# A helical minibinder against a Curtobacterium DUF4145 protein

The surface covered by this minibinder was formed by two helical stretches and a short loop of a DUF4145 domain-containing protein from Curtobacterium. It combined nonpolar side chains, many of them valines, with acidic and basic groups, and the loop added serine hydroxyls. The 63-residue binder lay against it mainly through the first of its two helices.

Target sequence: MDRAAVRRRRDEAEAYYEVVVLCAGSSSHADWKAAGANAVLGGIAAADAICGAVLGYHHVGENHAQARRLLDTACSPDRQPGNHLKRLTDEKSNFQHSSSRVSRSQTDRLVVALERLVVTMRQKTDPTS

Starting binder sequence: MKAELELALLRLQRALVRESFGRVEKFAEEAGGAVSDEQVDKMKEANAKEIAKFIKDLYEALQ

Modelled complex:
Amino acid sequence: MDRAAVRRRRDEAEAYYEVVVLCAGSSSHADWKAAGANAVLGGIAAADAICGAVLGYHHVGENHAQARRLLDTACSPDRQPGNHLKRLTDEKSNFQHSSSRVSRSQTDRLVVALERLVVTMRQKTDPTS
Amino acid sequence: MKAELELALLRLQRALVRESFGRVEKFAEEAGGAVSDEQVDKMKEANAKEIAKFIKDLYEALQ
Repeated sequence: MDRAAVRRRRDEAEAYYEVVVLCAGSSSHADWKAAGANAVLGGIAAADAICGAVLGYHHVGENHAQARRLLDTACSPDRQPGNHLKRLTDEKSNFQHSSSRVSRSQTDRLVVALERLVVTMRQKTDPTS
Repeated sequence: MKAELELALLRLQRALVRESFGRVEKFAEEAGGAVSDEQVDKMKEANAKEIAKFIKDLYEALQ
């Protein structure tokens, strides 16, 4: 991944977070499901940007455990970004299925995990730090 | 910028947006239909824009 591709992935993660803030601020269950679904997408994008910045490549495919292991490698010995990604990907089906119900507190836990990943992403992709 | 400060700014933005949206919703509820759903959405969008601008300016001042 070149620097431009890392920047594009970072911009995508930031855009997902902006949507998450608006949806999580609402009092509607439908908006909470949207917030969580966008948080999962944002977390994956943030992890990709981190791995791209640190390792020069990122995980491709649907295997979330492999994506987390690569993120752990990129952030070693810090495993907290991998834990945040796991929290997001474990909840993916609960927020994406039309029959699933979610609470504000479940949604907020995903938003918190995304915020941690966004901060790590900014730190790892910032050329001045 | 330290990671914990950056996290605090993200959380502050989210808290301000949530508080602002709650106040708009309460205002609309108390208006008893005098405020349309479109007007509510416009107020929320305007507030979220102002909050985002404030947080961005603060972030840049703290660098």

All structures and outcomes described here were predicted by a structural model and, however plausible, remain unverified by experiment. Each mutant was made from the best design up to that point, called the parent, and compared with it.

## The ends of the first helix

The first mutant combined E4L and F21W. Binder Glu4 had made no lasting contact with the target, while binder Phe21 had rested against target Leu22 and Gly25. For this variant, binding was expected to be far weaker than the parent's. The model could not place it reliably on the target. The larger indole may have been too bulky beside the target's loop, but its effect could not be separated from that of E4L.

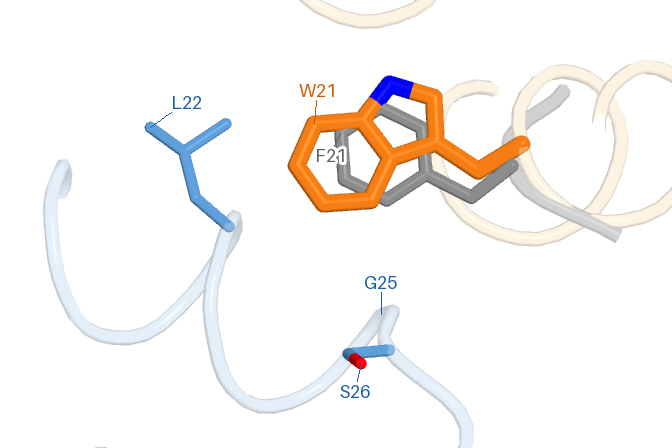
F21W, laid onto the parent's pose near target Leu22, Gly25 and Ser26, with the old side chain gray, the new one orange and target residues blue. The close-ups each come from a single predicted structure, whose polar contacts are dashed; some don't hold up in repeat predictions, and the text doesn't count them.

A3P and E6Q were made together. Binder Ala3 had touched target Gln123, and binder Glu6 had lain against target Val119 and Arg122, with a salt bridge to Arg122 and a hydrogen bond to Gln123. The computed verdict on the pair was greatly reduced binding. Binder Pro3 and Gln6 kept the packing, but the salt bridge and hydrogen bond disappeared, and binder Arg18 no longer leaned on target Arg104. Either the missing charge or proline's constraint on the backbone could have been responsible.

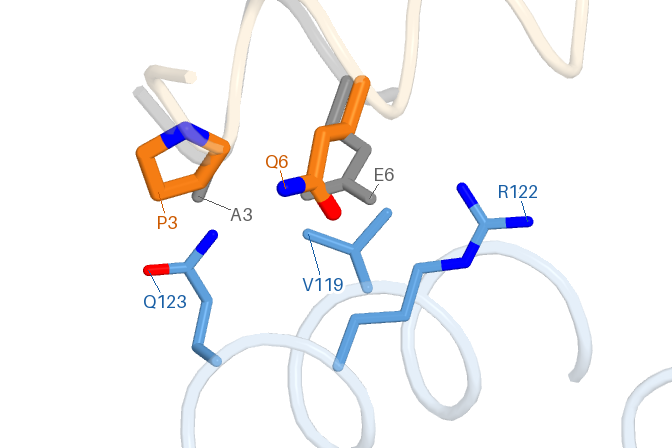
A3P and E6Q, with target Val119, Arg122 and Gln123.

## The central patch and the second helix

R14Y was paired with Y59R. Binder Arg14 had touched target Val111 and formed a salt bridge with target Glu115, while binder Tyr59, on the second helix, had only grazed target Arg122. Under these mutations, predicted affinity went up, and the mutant became the parent.

Binder Tyr14 settled against target Val21, Ala24, Asp108 and Val111 and hydrogen-bonded to Asp108. A ring tipped with a hydroxyl plausibly suited this nonpolar patch with its acidic edge. Binder Arg59 lay against target Arg122, close to its positive charge and that of target Arg10. Elsewhere, binder Gln13 gained a hydrogen bond to target Glu18, and binder Glu6 lost its bond to target Gln123. This mutant alone could not show which mutation mattered.

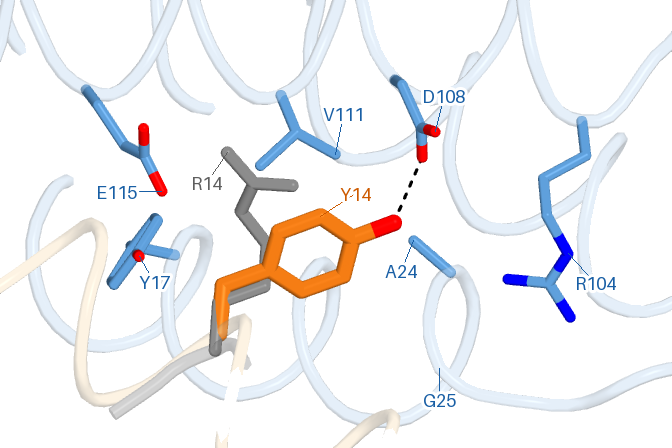
R14Y, with target residues including Ala24, Asp108, Val111 and Glu115.

D41Q changed a residue of the binder's second helix that had no persistent contact with the target. Binding was expected to be stronger than the parent's, and the mutation was carried forward. Binder Gln41 only brushed target Leu22, but hydrogen bonds appeared from binder Tyr14 to the backbone of target Ala24 and from binder Lys44 to target Ser26. The benefit may have been indirect, since glutamine favors a helix more than aspartate does, and removing the acid may have freed the nearby lysine.

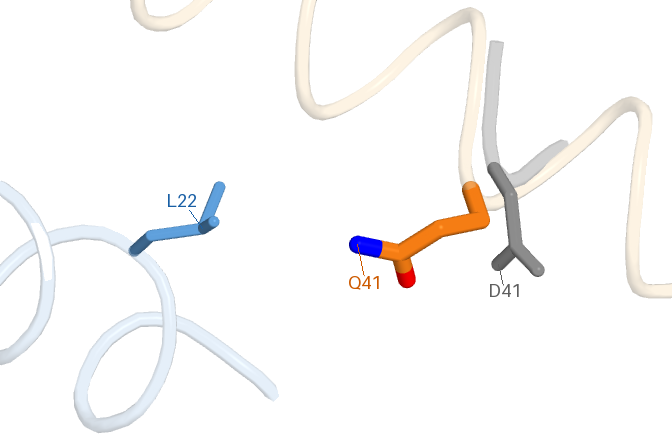
D41Q, with target Leu22.

L10I altered a binder leucine that had nestled against target Tyr17, Glu115 and Val118, its backbone hydrogen-bonded to Tyr17. The modelled verdict was sharply reduced binding. Isoleucine touched the same residues, but the backbone bond was lost, as was the bond from binder Gln13 to target Glu18. Because these side chains are isomers, shape was the likely cause: isoleucine branches next to the backbone and may have kept the helix from seating closely.

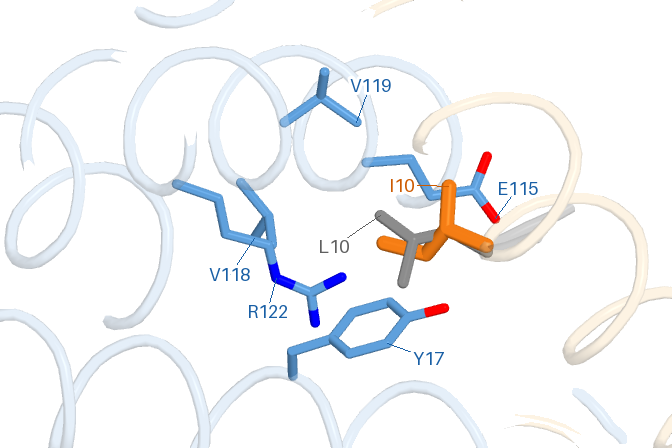
L10I, with target Tyr17, Glu115, Val118, Val119 and Arg122.

Y14R restored the starting residue in place of binder Tyr14, which had covered target Val21, Ala24 and Val111 and hydrogen-bonded to target Asp108 and the Ala24 backbone. Under Y14R, predicted affinity went down. Arginine regained its salt bridge with target Glu115 but packed only against Val111, and binder Lys44 lost its bond to target Ser26. Since binder Arg59 stayed in place, this mutant showed that the tyrosine contributed in its own right, probably by covering more of the patch.

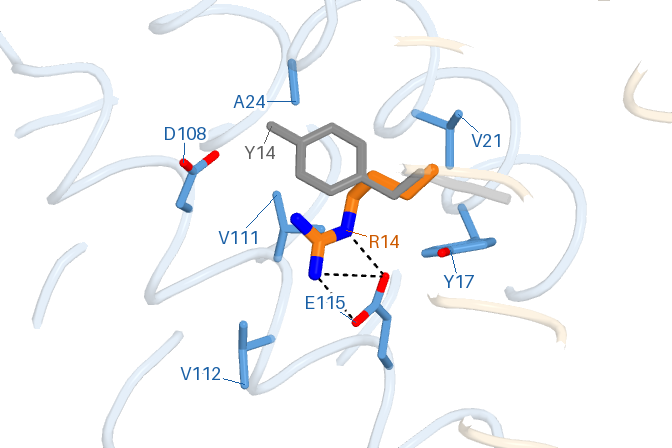
Y14R, with target residues including Val21, Ala24, Asp108, Val111 and Glu115.

## The amino-terminal turns and the middle of the helix

E6W replaced the binder glutamate that lay on target Val119 and paired with target Arg122. For this variant, the model anticipated much weaker binding than the parent's. Tryptophan spread over target Val119, Arg122 and Gln123, but the salt bridge was gone, along with hydrogen bonds made by binder Met1, Tyr14 and Lys44. Broader contact apparently could not make up for the lost charge pair.

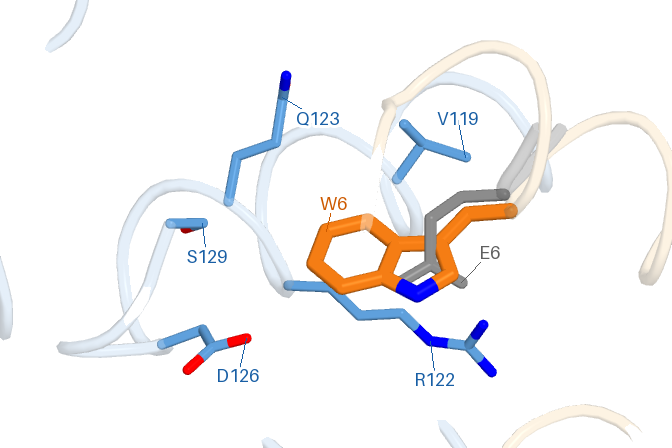
E6W, with target residues including Val119, Arg122 and Gln123.

A3H enlarged binder Ala3, which in this parent only skimmed target Val119 and Gln123. The predicted verdict was reduced binding. Histidine packed against both residues and hydrogen-bonded to Gln123, while the backbone of binder Met1 lost its own bond to that glutamine. The new bond may therefore have displaced an existing one on unfavorable terms.

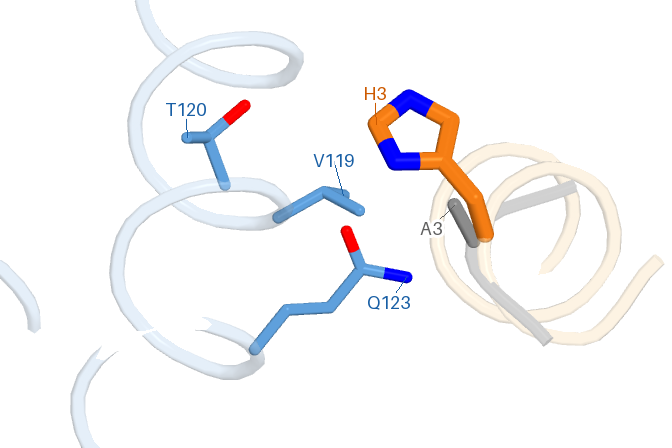
A3H, with target Val119, Thr120 and Gln123.

L10S put a small polar residue where binder Leu10 had met target Tyr17, Glu115 and Val118. Under L10S, computed affinity fell steeply. No dependable bound arrangement emerged, so new contacts could not be assigned. Taken with L10I, the result suggested that the site needed both the nonpolar bulk of leucine and its particular shape.

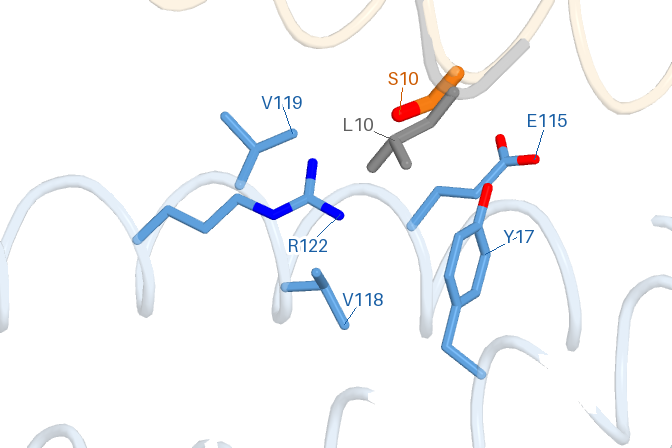
L10S, with target Tyr17, Glu115, Val118, Val119 and Arg122.

A3F set an aromatic ring in place of binder Ala3 and its light contact with target Val119 and Gln123. Binding was expected to be on par with that of the parent, which was retained. Phenylalanine lay against target Arg116, Val119 and Gln123. There was evidently room for a ring, so size alone was unlikely to explain the histidine result, but extra packing at this edge brought no clear reward.

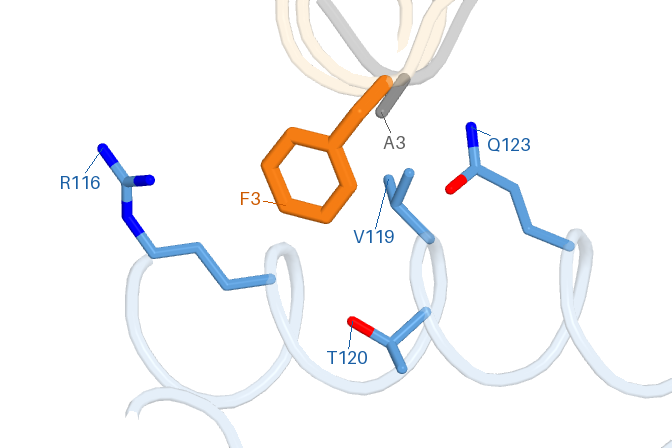
A3F, with target Arg116, Val119, Thr120 and Gln123.

Y14P removed the binder tyrosine that spanned target Val21, Ala24 and Val111 and bonded to target Asp108. The computed verdict was severely reduced binding. The model found no trustworthy placement for the mutant. Proline lacks both the phenol group and the amide hydrogen needed within a helix, so it probably disturbed the binding helix in a way that arginine had not.

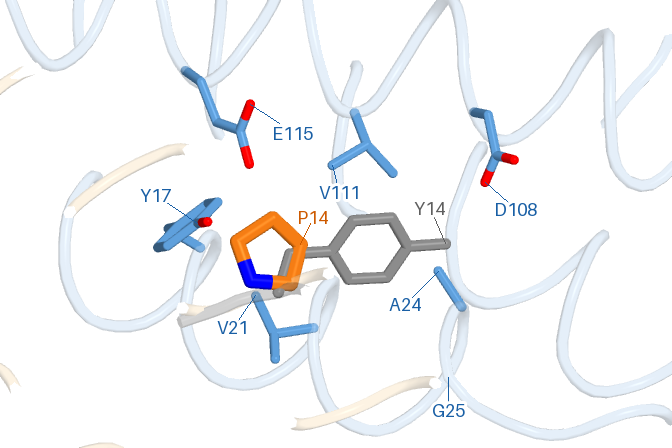
Y14P, laid onto the parent's pose, with target residues including Val21, Ala24, Asp108 and Val111.

E6Y again exchanged binder Glu6, the neighbor of target Val119 and salt-bridge partner of target Arg122. Under E6Y, predicted affinity dropped sharply. The position of the bound mutant was left uncertain. Every replacement tried here had removed the negative charge and fared badly, which pointed to the carboxylate as the useful feature, although glutamine had been tested only alongside A3P.

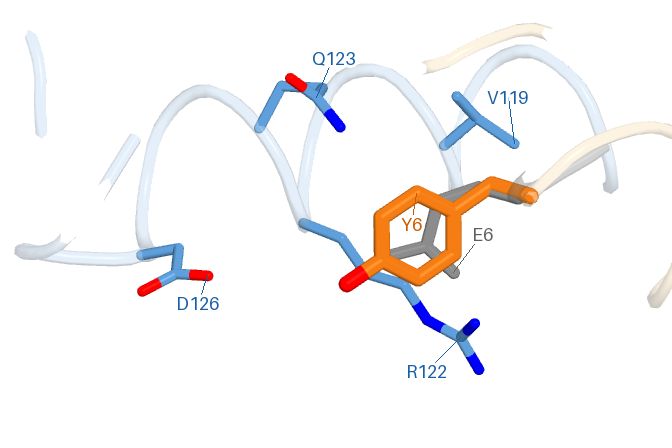
E6Y, laid onto the parent's pose, with target Val119, Arg122, Gln123 and Asp126.

## The serine loop and the charged borders

R18M changed a binder arginine that formed a salt bridge with target Asp108 while resting against the similarly charged target Arg104. For this variant, binding was expected to be far weaker than the parent's. Methionine kept the contact with Arg104 but could not pair with Asp108, and binder Tyr14 lost its bond to the backbone of target Ala24. The salt bridge seemed to outweigh any repulsion between the arginines.

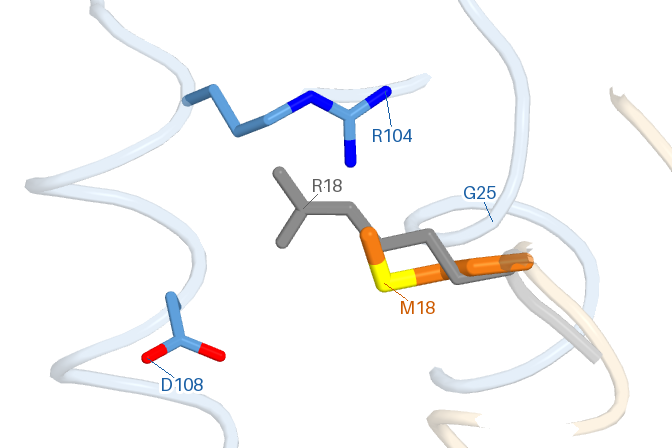
R18M, with target Gly25, Arg104 and Asp108.

F21N substituted a small amide for the binder ring that had rested on target Leu22 and Gly25. The modelled verdict was improved binding, and this mutant became the parent. Binder Asn21 stayed against target Gly25 and hydrogen-bonded to target Ser26 and the backbone of Leu22 and Gly25. Binder Arg18 also came to touch Gly25. Where a helix gives way to a loop, backbone groups are often left without partners, and an amide could probably satisfy them as an aromatic ring could not.

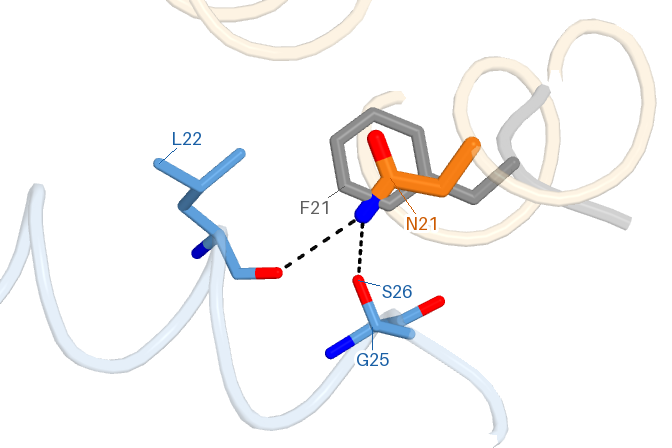
F21N, with target Leu22, Gly25 and Ser26.

R11I replaced the binder arginine that lay along target Glu115 and formed a salt bridge with it. Under R11I, predicted affinity went down steeply. Isoleucine scarcely reached the glutamate. Contacts also shifted farther along the helix: binder Tyr14 lost its hydrogen bonds to target Ala24 and Asp108, while binder Arg18 and Asn21 gained contacts with Ala24. The lost charge pair was the simplest explanation, though the shift may have added to the cost.

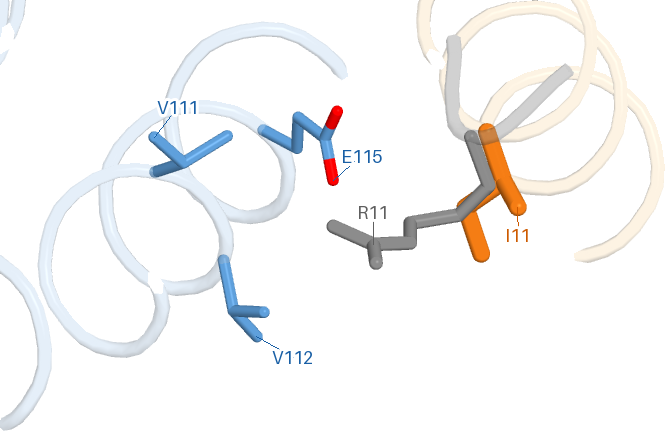
R11I, with target Val111, Val112 and Glu115.

R59D reversed the charge of binder Arg59, which had leaned on target Arg122 although both were positive. For this variant, the expectation was much weaker binding than the parent's. Aspartate did form a salt bridge with Arg122, but the distant shift seen with R11I recurred, again costing binder Tyr14 its hydrogen bonds. The local contacts did not explain the outcome.

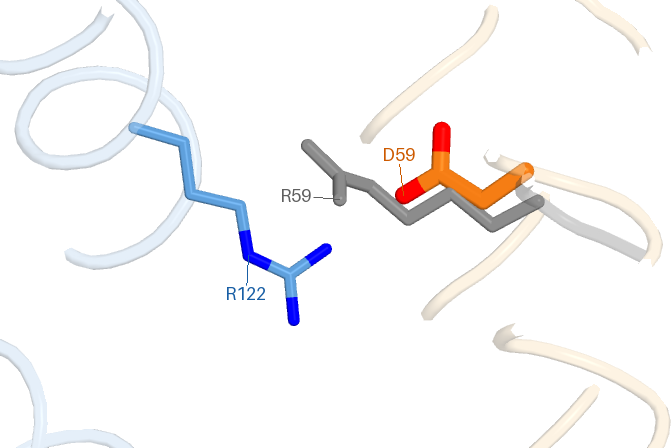
R59D, with target Arg122.

E25L removed the binder glutamate that hydrogen-bonded to the side chain and backbone of target Ser27. The computed verdict was reduced binding. Leucine found no stable contact, and the same shift around binder Tyr14 appeared. A hydrocarbon side chain cannot accept hydrogen bonds, so this end of the helix probably lost its hold on the loop.

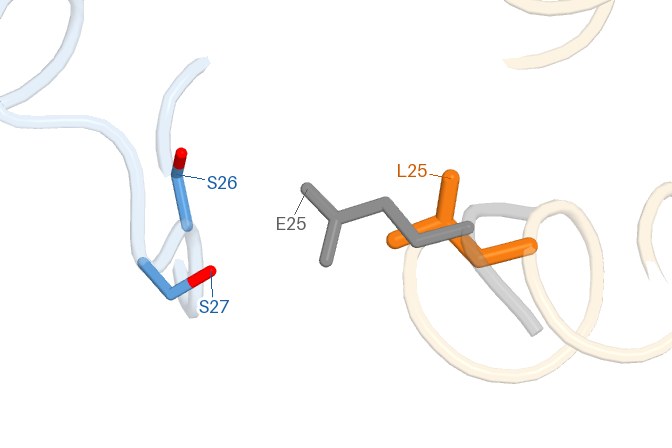
E25L, with target Ser26 and Ser27.

R59E placed a longer acid where binder Arg59 had met target Arg122. Under R59E, modelled affinity went down. Glutamate made only glancing contact with Arg122, binder Glu6 packed against that arginine, and binder Tyr14 once more lost its hydrogen bonds. Both acids were thus disfavored beside a positive target residue, for reasons the nearby contacts left unclear.

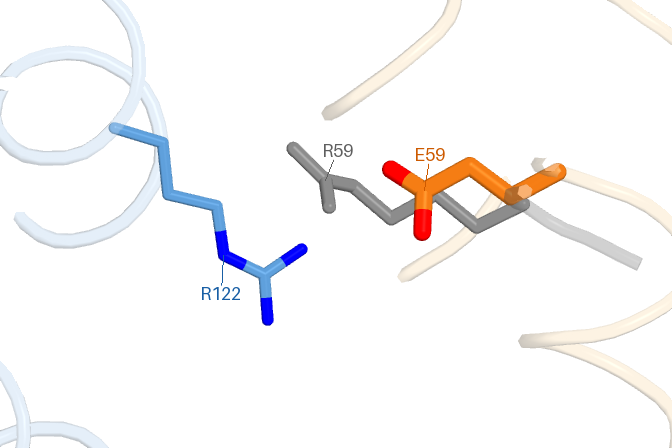
R59E, with target Arg122.

R59T exchanged the same binder arginine, and its contact with target Arg122, for a small neutral residue. Binding was expected to match that of the parent, which was kept. Threonine hardly touched Arg122, binder Glu6 again packed against it, and binder Tyr14 retained its hydrogen bonds. Arginine therefore seemed dispensable at binder position 59.

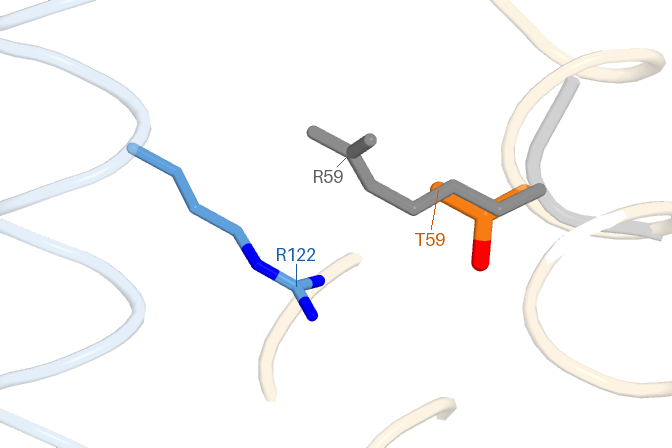
R59T, with target Arg122.

## The interface as a whole

The best design was the parent established by F21N. It carried R14Y, F21N, D41Q and Y59R, had a confidently modelled interface, and was predicted to bind far better than the starting design.

Final binder sequence: MKAELELALLRLQYALVRESNGRVEKFAEEAGGAVSDEQVQKMKEANAKEIAKFIKDLREALQ

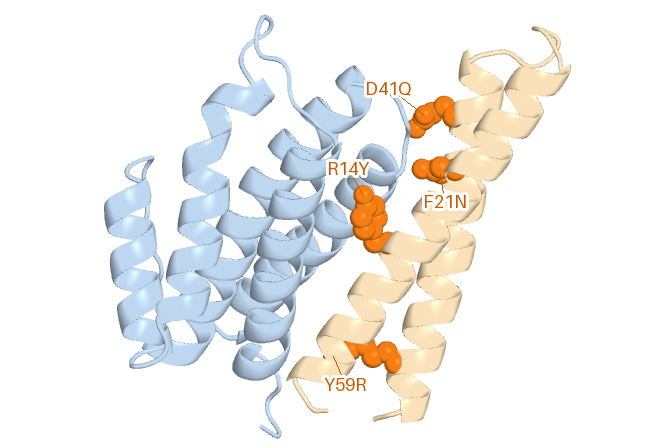
The whole final complex, with the target pale blue, the binder pale orange and the side chains that differ from the start as orange spheres.

The predictions favored a binder whose first helix carried a closely fitted nonpolar center. This meant leucine at position 10 against target Tyr17 and Val118, and tyrosine at position 14 covering target Val21, Ala24 and Val111 while bonding to Asp108. Binder Leu7 and Val17 added packing but were never varied. Around this center the model preferred complementary charges, with binder Glu6, Arg11 and Arg18 facing target Arg122, Glu115 and Asp108, respectively. At the target's serine loop it preferred hydrogen-bonding side chains, namely binder Asn21 and Glu25, and on the second helix it favored glutamine over aspartate at position 41.

Binder position 3 accepted alanine or phenylalanine, and position 59 arginine or threonine. The changes to avoid, according to the predictions, were trading a salt bridge or a bond to the loop for nonpolar bulk, placing a small polar or β-branched residue at position 10, and introducing proline at position 14, histidine at position 3 or an acid at position 59.